A tryptophan in a loop of the target, next to a histidine and a proline, is the landmark of this site, which also takes in a strand and a helix. The target is an AraC-type arabinose-binding/dimerisation domain-containing protein from a marine metagenome, and the binder is a nanobody. All structures and binding outcomes here are computed, not measured.

Target sequence: MFLIDRVKFPFNLTLHKILVSDLDDLHDHPWNYSTLILKGGYWEHTVNGKHWCGPGHFRICKAKDLHRLELSKDKDGKDIPCWSLFFMGKHQHDWGFVKNGEWINNKKYLKEKYD

Starting nanobody: EVQLVESGGGLVQAGGFLRLSCELRGSISSLNVMAWFRQAPGKEREFVAGMKDPFYEVEFVKGRFTISRDNAKSTVYLQMSSLKPEDTAIYFCARLYSYFVSLDSSDYDYWGRGTQVTVSS

Folding the sequences together gives this model.
């Protein structure tokens, strides 16, 4: 039982259940953030390579850090969900994806990808 | 034109269960963030749960409510369990065209009319 009764935290705190790996293109974020993995795990892909992040892994990230997350797979090839605590900072900037070396605003990228 | 149609509210005894439904009518997109908010009398609208189809689900730290979806019906559900009188509120479905779930109700573009949930002791 990993869900926590509400305690007044000094920052925005959510429980994330990550169900599917990120898209292939790296993306940034509109805020600085921190994350703590509670269960499961993933490979975090960055411009410098990829790193395994398992339970107990904590990181502090800047909004412009590029990444994508790749979940582990079970024996049937299905993604294994990852639970994490997620602290978001203030909204700073628009965010987007990098494709073929070009930064593309999220709304334009997602519209092209899914429309 | 996008419409959100909630259903499934009603009167239920404490400890009971309810399943709220939110049908998205109009444009169908897997890019939508869908979220449930609730508003009790005299209170501000608060985030309950949300999801970014198909990538992740976000729940507020109460632990008793689970968000899910049925792609074939373009419907998002809120499964409510172990209901308490304090859960009495109008529950709203909301939509945001974004990659990230937002906890701030002012970010959401489209809202349903809401469905009343009343939990008696």
């Amino acid at each position: 039982m990993f869900l926590i009764d509400r305690v007044k935290f000094p920052f925005n705190l959510t429980l994330h259940k990550i169900l599917v790996s990120d898209l292939d293109d790296l993306h940034d974020h509109p805020w600085n953030y921190s994350t703590l993995i509670l269960k499961g795990g993933y490979w975090e892909h960055t411009v410098n390579g990829k790193h395994w992040c398992g339970p107990g892994h904590f990181r502090i990230c800047k909004a412009k850090d590029l990444h994508r997350l790749e979940l582990s797979k079970d024996k049937d090839g299905k993604d294994i969900p990852c639970w994490s605590l997620f602290f978001m900072g203030k909204h700073q900037h628009d965010w987007g994806f990098v494709k073929n070396g070009e930064w593309i605003n999220n709304k334009k990228y997602l519209k092209e990808k899914y429309d | 034109e996008v419409q959100l149609v909630e259903s499934g509210g009603g009167l239920v005894q404490a400890g009971g269960f309810l399943r709220l439904s939110c049908e998205l009518r109009g444009s169908i997109s897997s890019l939508n963030v869908m979220a449930w908010f609730r508003q009790a009398p005299g209170k501000e609208r608060e985030f309950v749960a949300g999801m970014k189809d198909p990538f992740y689900e976000v729940e507020f730290v109460k632990g008793r409510f689970t968000i899910s979806r049925d792609n074939a019906k373009s419907t998002v559900y809120l499964q409510m369990s172990s209901l308490k009188p304090e859960d009495t509120a109008i529950y709203f479905c909301a939509r945001l065209y974004s990659y990230f779930v937002s906890l701030d109700s002012s970010d959401y573009d489209y809202w349903g009319r809401g469905t009343q949930v009343t939990v008696s002791s």

Numbering is sequential along each chain, not by an antibody scheme. Every edit is to the binder, and each mutant is compared with the working design, the best so far.

## Mutant 1

The binder with Ser29 to Asp, Leu31 to Phe and Phe100 to Ile should bind less avidly than the working design. No reliable pose emerges. In CDR1, Ser29 grazes target Asp115, which an aspartate might repel, and Leu31 rests on the helix at Leu110 and Tyr114. In CDR3, Phe100 nestles against target His29, Pro30, Trp31 and Trp95, rings that probably suit a flat partner better than isoleucine.

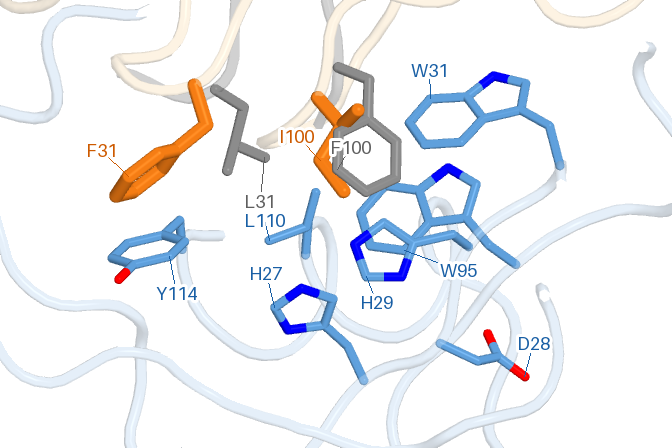
Phe100 to Ile and Leu31 to Phe near target Trp31, Trp95 and Tyr114, with old side chains gray, new ones orange and target residues blue. Dashes in these pictures mark polar contacts in a single prediction; some don't hold up in repeat predictions, and the text doesn't count them.

## Mutant 2

If Asn32 to Lys and Tyr97 to Arg are introduced, the predicted verdict is impairment, with the binder's placement uncertain. Asn32 has no steady contact, and Tyr97 only brushes target Leu110, Lys111 and Asp115, so lost contacts hardly explain this.

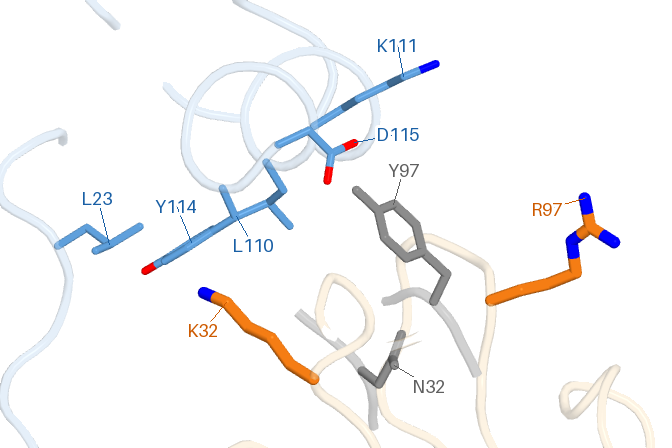
Asn32 to Lys and Tyr97 to Arg, overlaid on the earlier pose near target Leu110, Lys111 and Asp115.

## Mutant 3

With Phe55 to Asp, Tyr56 to Trp and Tyr97 to Asp, predicted binding goes down. The pose is unresolved. Phe55, in CDR2, makes backbone hydrogen bonds with target Leu19 and Val20 and lays its ring on Val20 and Leu23, a greasy patch ill suited to a carboxylate. Tyr56 only skims target His16 through Leu19, while the new Asp97 could face target Asp115.

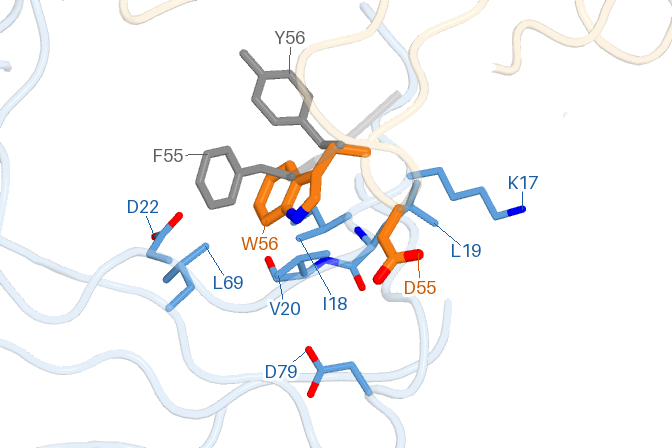
Phe55 to Asp and Tyr56 to Trp, overlaid on the earlier pose near target Lys17, Leu19 and Val20.

## Mutant 4

The binder with Ser30 to Arg, Tyr56 to Arg and Phe100 to Tyr should bind less avidly, and it finds no convincing pose. Ser30 and Tyr56 are marginal contacts, the former with target Tyr114. Tyrosine keeps the ring at 100 but brings a hydroxyl toward the target's tryptophans; its effect cannot be separated from that of the arginines.

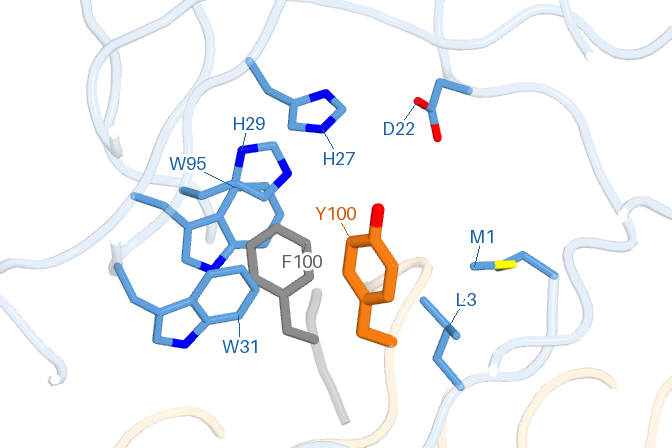
Phe100 to Tyr near target His29, Trp31 and Trp95.

## Mutant 5

If Val58 to Ile and Tyr99 to Trp are introduced, the expected result is impairment. The complex is poorly defined. Val58 sits on target Thr14 and His16, while Tyr99 hydrogen-bonds to target Asp22 and packs against His27, Trp95, Phe97 and Leu110. Both edits add bulk to occupied places, and tryptophan also gives up the hydroxyl.

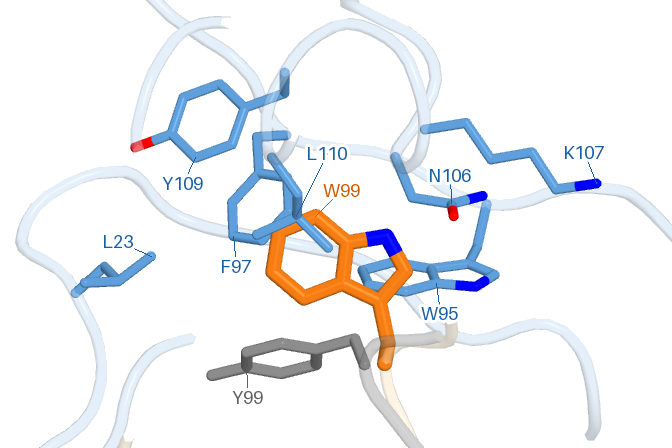
Tyr99 to Trp, overlaid on the earlier pose near target Trp95, Phe97 and Leu110.

## Mutant 6

With Ser30 to Arg and Tyr56 to Arg, predicted binding drops, again without a dependable pose. This pair therefore does harm even with Phe100 intact. An arginine at 56 might be unwelcome beside target Lys17, though the light original contacts settle nothing.

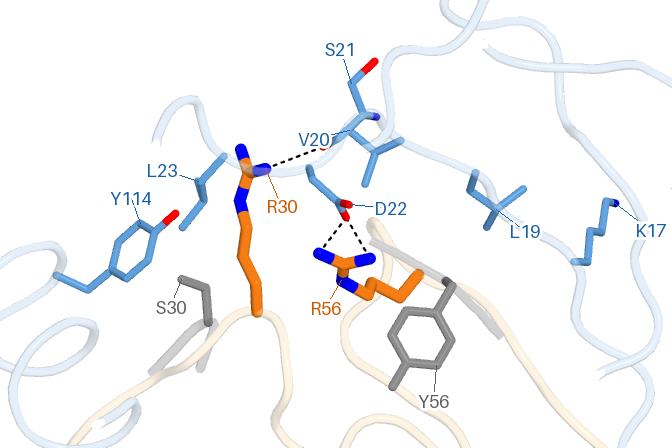
Tyr56 to Arg and Ser30 to Arg near target Lys17, Leu19 and Tyr114.

## Mutant 7

The binder with Phe55 to Pro and Glu57 to Asp should bind less avidly. It cannot be placed with confidence. Glu57 pairs its backbone with target Lys17 and leans on Leu19, which the shorter aspartate may struggle to reach. Proline at 55 removes both the aromatic ring and the amide hydrogen, plausibly upsetting the neighbouring backbone bonds.

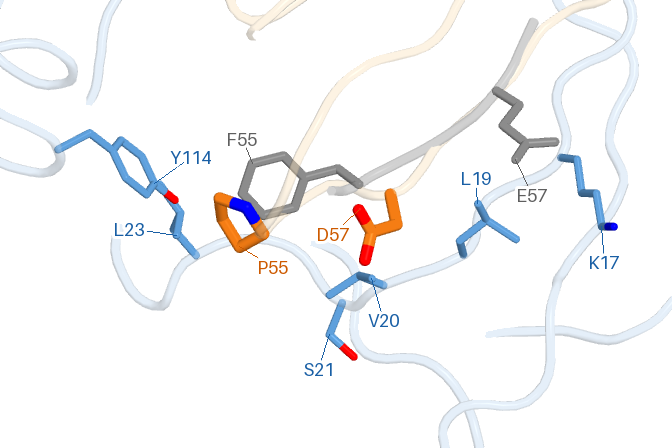
Phe55 to Pro and Glu57 to Asp, overlaid on the earlier pose near target Lys17, Leu19 and Val20.

## Mutant 8

If Leu31 to Tyr, Pro54 to Leu and Leu103 to Val are introduced, the computed verdict is impairment, with no settled pose. Pro54 touches target Val20 and probably stiffens CDR2. Leu103 reaches target Thr14 and Met88, where valine may fall short, and tyrosine at 31 may crowd the target helix.

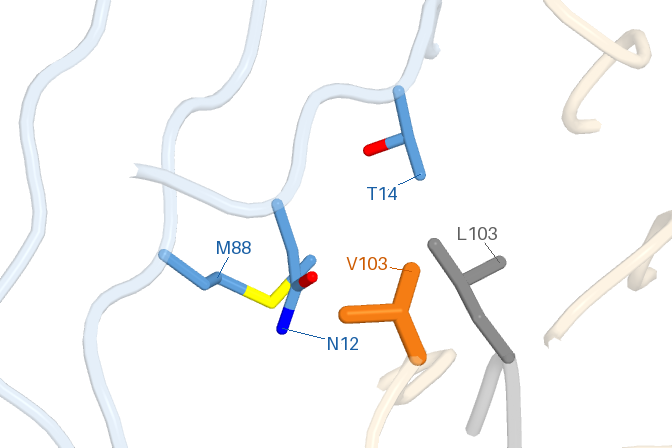
Leu103 to Val near target Asn12, Thr14 and Met88.

## Mutant 9

With Tyr97 to Phe and Phe100 to Ile, predicted binding falls and the docking is uncertain. The first edit merely removes a hydroxyl from a glancing contact. I suspect the second, which again takes the ring away from target Trp31 and Trp95.

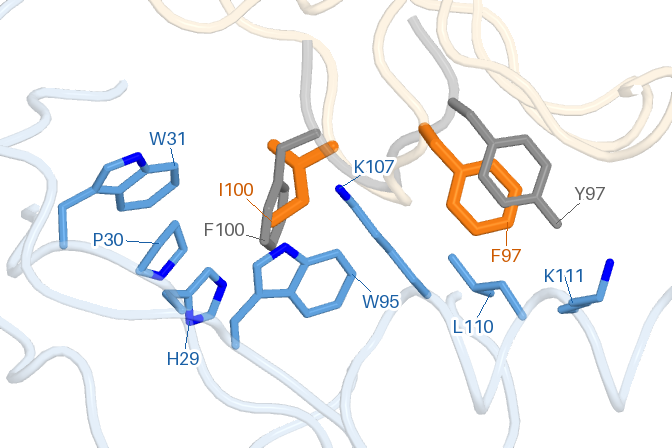
Phe100 to Ile and Tyr97 to Phe near target Trp31, Trp95 and Leu110.

## Mutant 10

The binder with Leu31 to Asn, Tyr56 to Leu and Glu57 to Lys should bind less avidly. No trustworthy pose appears. Asparagine is a polar substitute for the leucine lying on target Leu110 and Tyr114, and lysine at 57 reverses a charge beside target Lys17. Either could contribute.

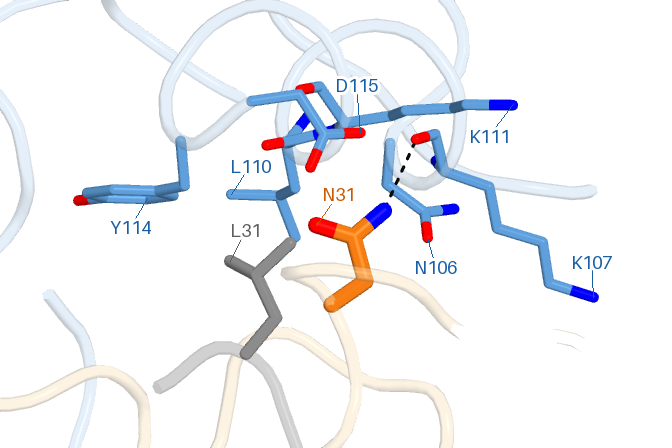
Leu31 to Asn near target Leu110 and Tyr114.

## Mutant 11

If Phe55 to Leu, Tyr56 to Asp and Val58 to His are introduced, the predicted verdict is impairment, with the orientation left in doubt. Leucine stays hydrophobic but may cover target Val20 and Leu23 less well. Histidine brings a larger, polar ring to where valine meets target Thr14 and His16.

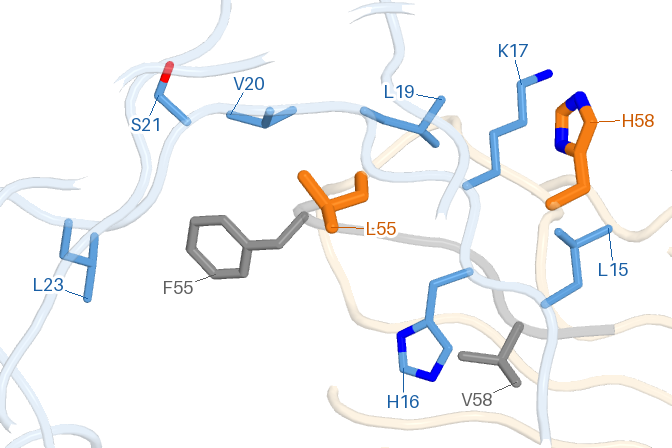
Phe55 to Leu and Val58 to His, overlaid on the earlier pose near target His16, Val20 and Leu23.

## Mutant 12

With Ser30 to Gly, Phe55 to Leu and Glu57 to Lys, expected binding goes down. There is no clear pose. Glycine sacrifices little contact but may loosen CDR1, while the other edits again alter the CDR2 side chains lying along target Leu19 and Val20.

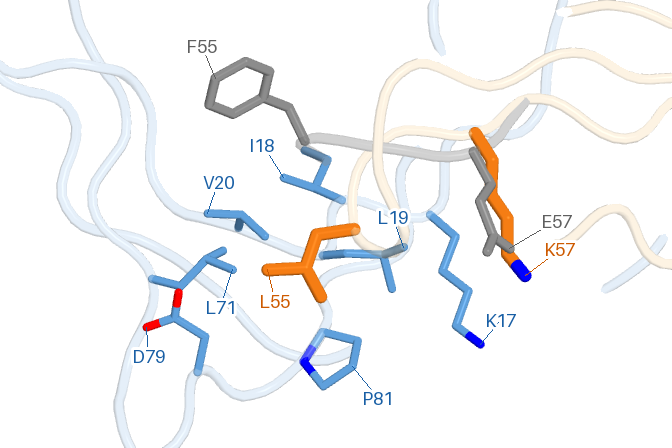
Phe55 to Leu and Glu57 to Lys, overlaid on the earlier pose near target Lys17, Leu19 and Val20.

## Mutant 13

The binder with Phe55 to Tyr and Tyr99 to Ser should bind less avidly, and its pose is unreliable. Position 55 keeps its ring, gaining a hydroxyl near a nonpolar patch. Serine at 99 is probably too short to reach target Asp22 or cover Trp95. The starting nanobody remains the working design.

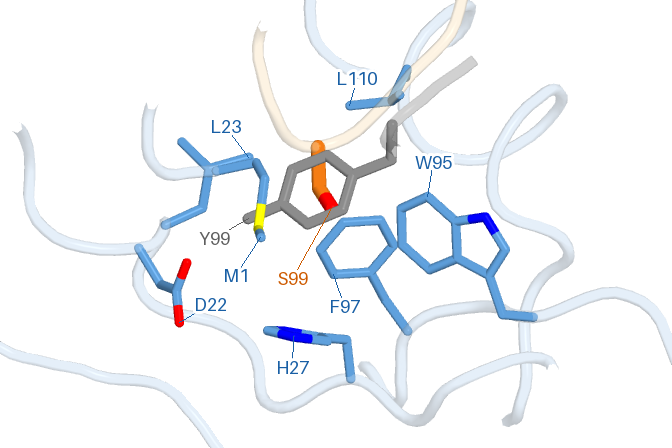
Tyr99 to Ser near target Asp22, His27 and Trp95.

## Mutant 14

If Ser30 to Arg, Asp53 to Val and Tyr97 to Arg are introduced, the predicted verdict is improvement, and this becomes the working design. Arg97 turns a glancing contact into a salt bridge with target Asp115 and packs on Leu110 and Tyr114. Arg30 reaches target Leu23; position 53 still has no steady contact.

The pose shifts. Binder Asp107 gains a salt bridge with target Lys107, and binder Glu57 packs on Lys17, but the backbone bonds to target Val20 and Leu15 are lost, as is the contact of binder Val58 with Thr14. Both arginines featured in poorer mutants, so context seems to matter, and no single edit can take the credit.

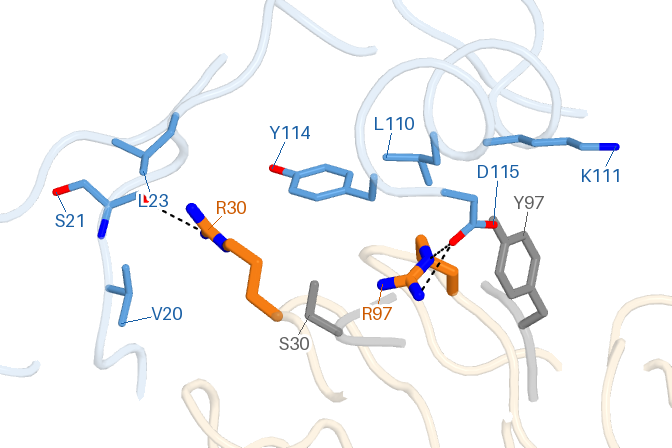
Tyr97 to Arg and Ser30 to Arg near target Leu23, Tyr114 and Asp115.

## Mutant 15

With Arg97 to Lys, Tyr99 to Trp and Asp107 to Trp, predicted binding goes down sharply, and no credible pose survives. Tryptophan at 107 cannot keep the salt bridge to target Lys107. Lysine at 97 retains its charge but may meet target Asp115 less well than a guanidinium. Tyr99, now hydrogen-bonded to target Asp24, again loses its hydroxyl.

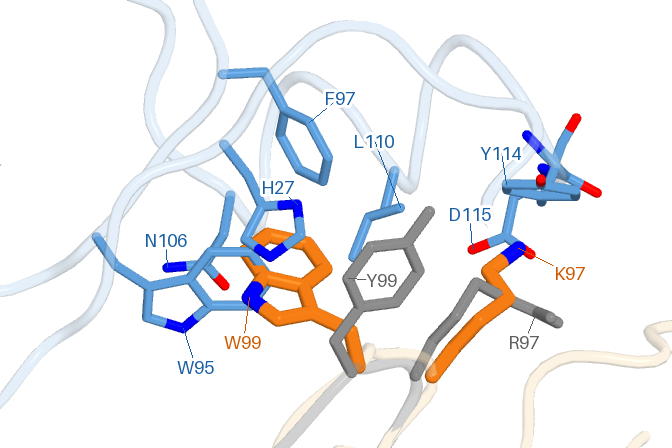
Tyr99 to Trp and Arg97 to Lys, overlaid on the earlier pose near target Trp95, Leu110 and Asp115.

## Mutant 16

The binder with Asn32 to Lys and Lys52 to Ser should bind far more avidly, and both edits are kept. Neither position holds a target contact before or after, so the effect is presumably indirect, perhaps through loop shape. As the pose shifts, binder Arg30 hydrogen-bonds to the backbone of target Lys113, and binder Phe55 regains its backbone bond with Val20 and packs on Leu23. Binder Arg97 leaves Tyr114, and Tyr99 stops packing on Asp22 and His27.

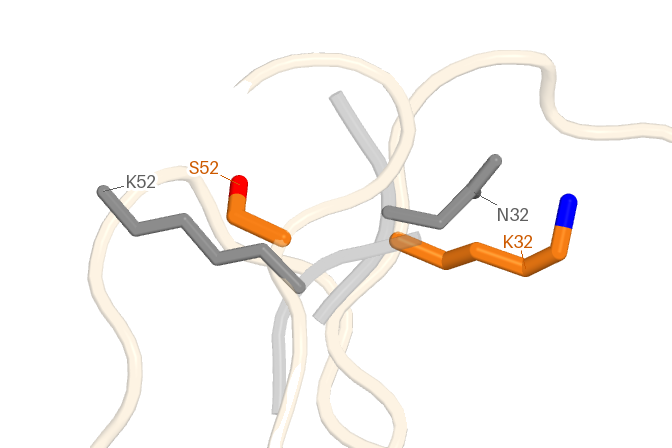
Asn32 to Lys and Lys52 to Ser, with no target residue close enough to be drawn.

## What the target asks of a binder

Mutant 16 is the best design overall, with a confidently modelled interface and far better predicted binding than the start. It carries Ser30 to Arg, Asn32 to Lys, Lys52 to Ser, Asp53 to Val and Tyr97 to Arg.

Final nanobody: EVQLVESGGGLVQAGGFLRLSCELRGSISRLKVMAWFRQAPGKEREFVAGMSVPFYEVEFVKGRFTISRDNAKSTVYLQMSSLKPEDTAIYFCARLRSYFVSLDSSDYDYWGRGTQVTVSS

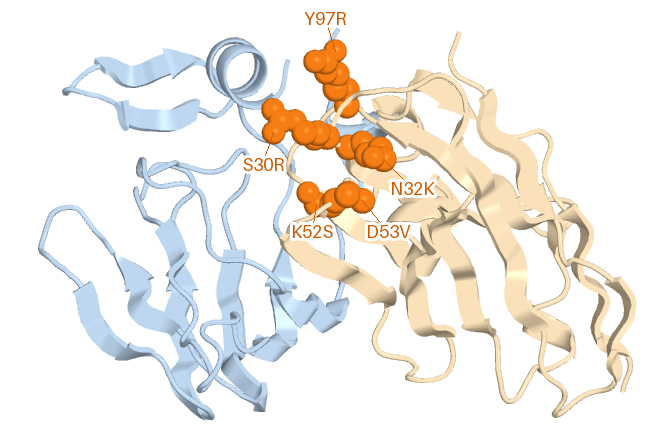
The final complex, target pale blue and binder pale orange, with side chains that differ from the start as orange spheres.

The predictions favor a binder that runs alongside the target's strand and adjoining loop, with Phe55, Glu57, Glu59 and framework Val61 making backbone hydrogen bonds between target Leu13 and Val20. They favor hydrophobic side chains around it: Phe55 on target Val20, Leu23 and Tyr114, Val58 on Thr14 and His16, Leu31 on Leu110 and Tyr114, and Leu103 on Met88. The target's tryptophans take aromatics, with Phe100 against Trp31 and Trp95, and Tyr99 against Trp95 while bonding to Asp22.

At the edges, binder Arg97 pairs with target Asp115, Arg30 reaches the backbone of Lys113, and framework Glu44 pairs with Lys8. The noncontacting Lys32, Ser52 and Val53 are best retained with those arginines.

The predictions discourage replacing Leu31, Phe55, Tyr56, Glu57, Val58, Tyr99 or Phe100, even conservatively. Those edits always came in combination, however, so the case against any one of them remains an inference.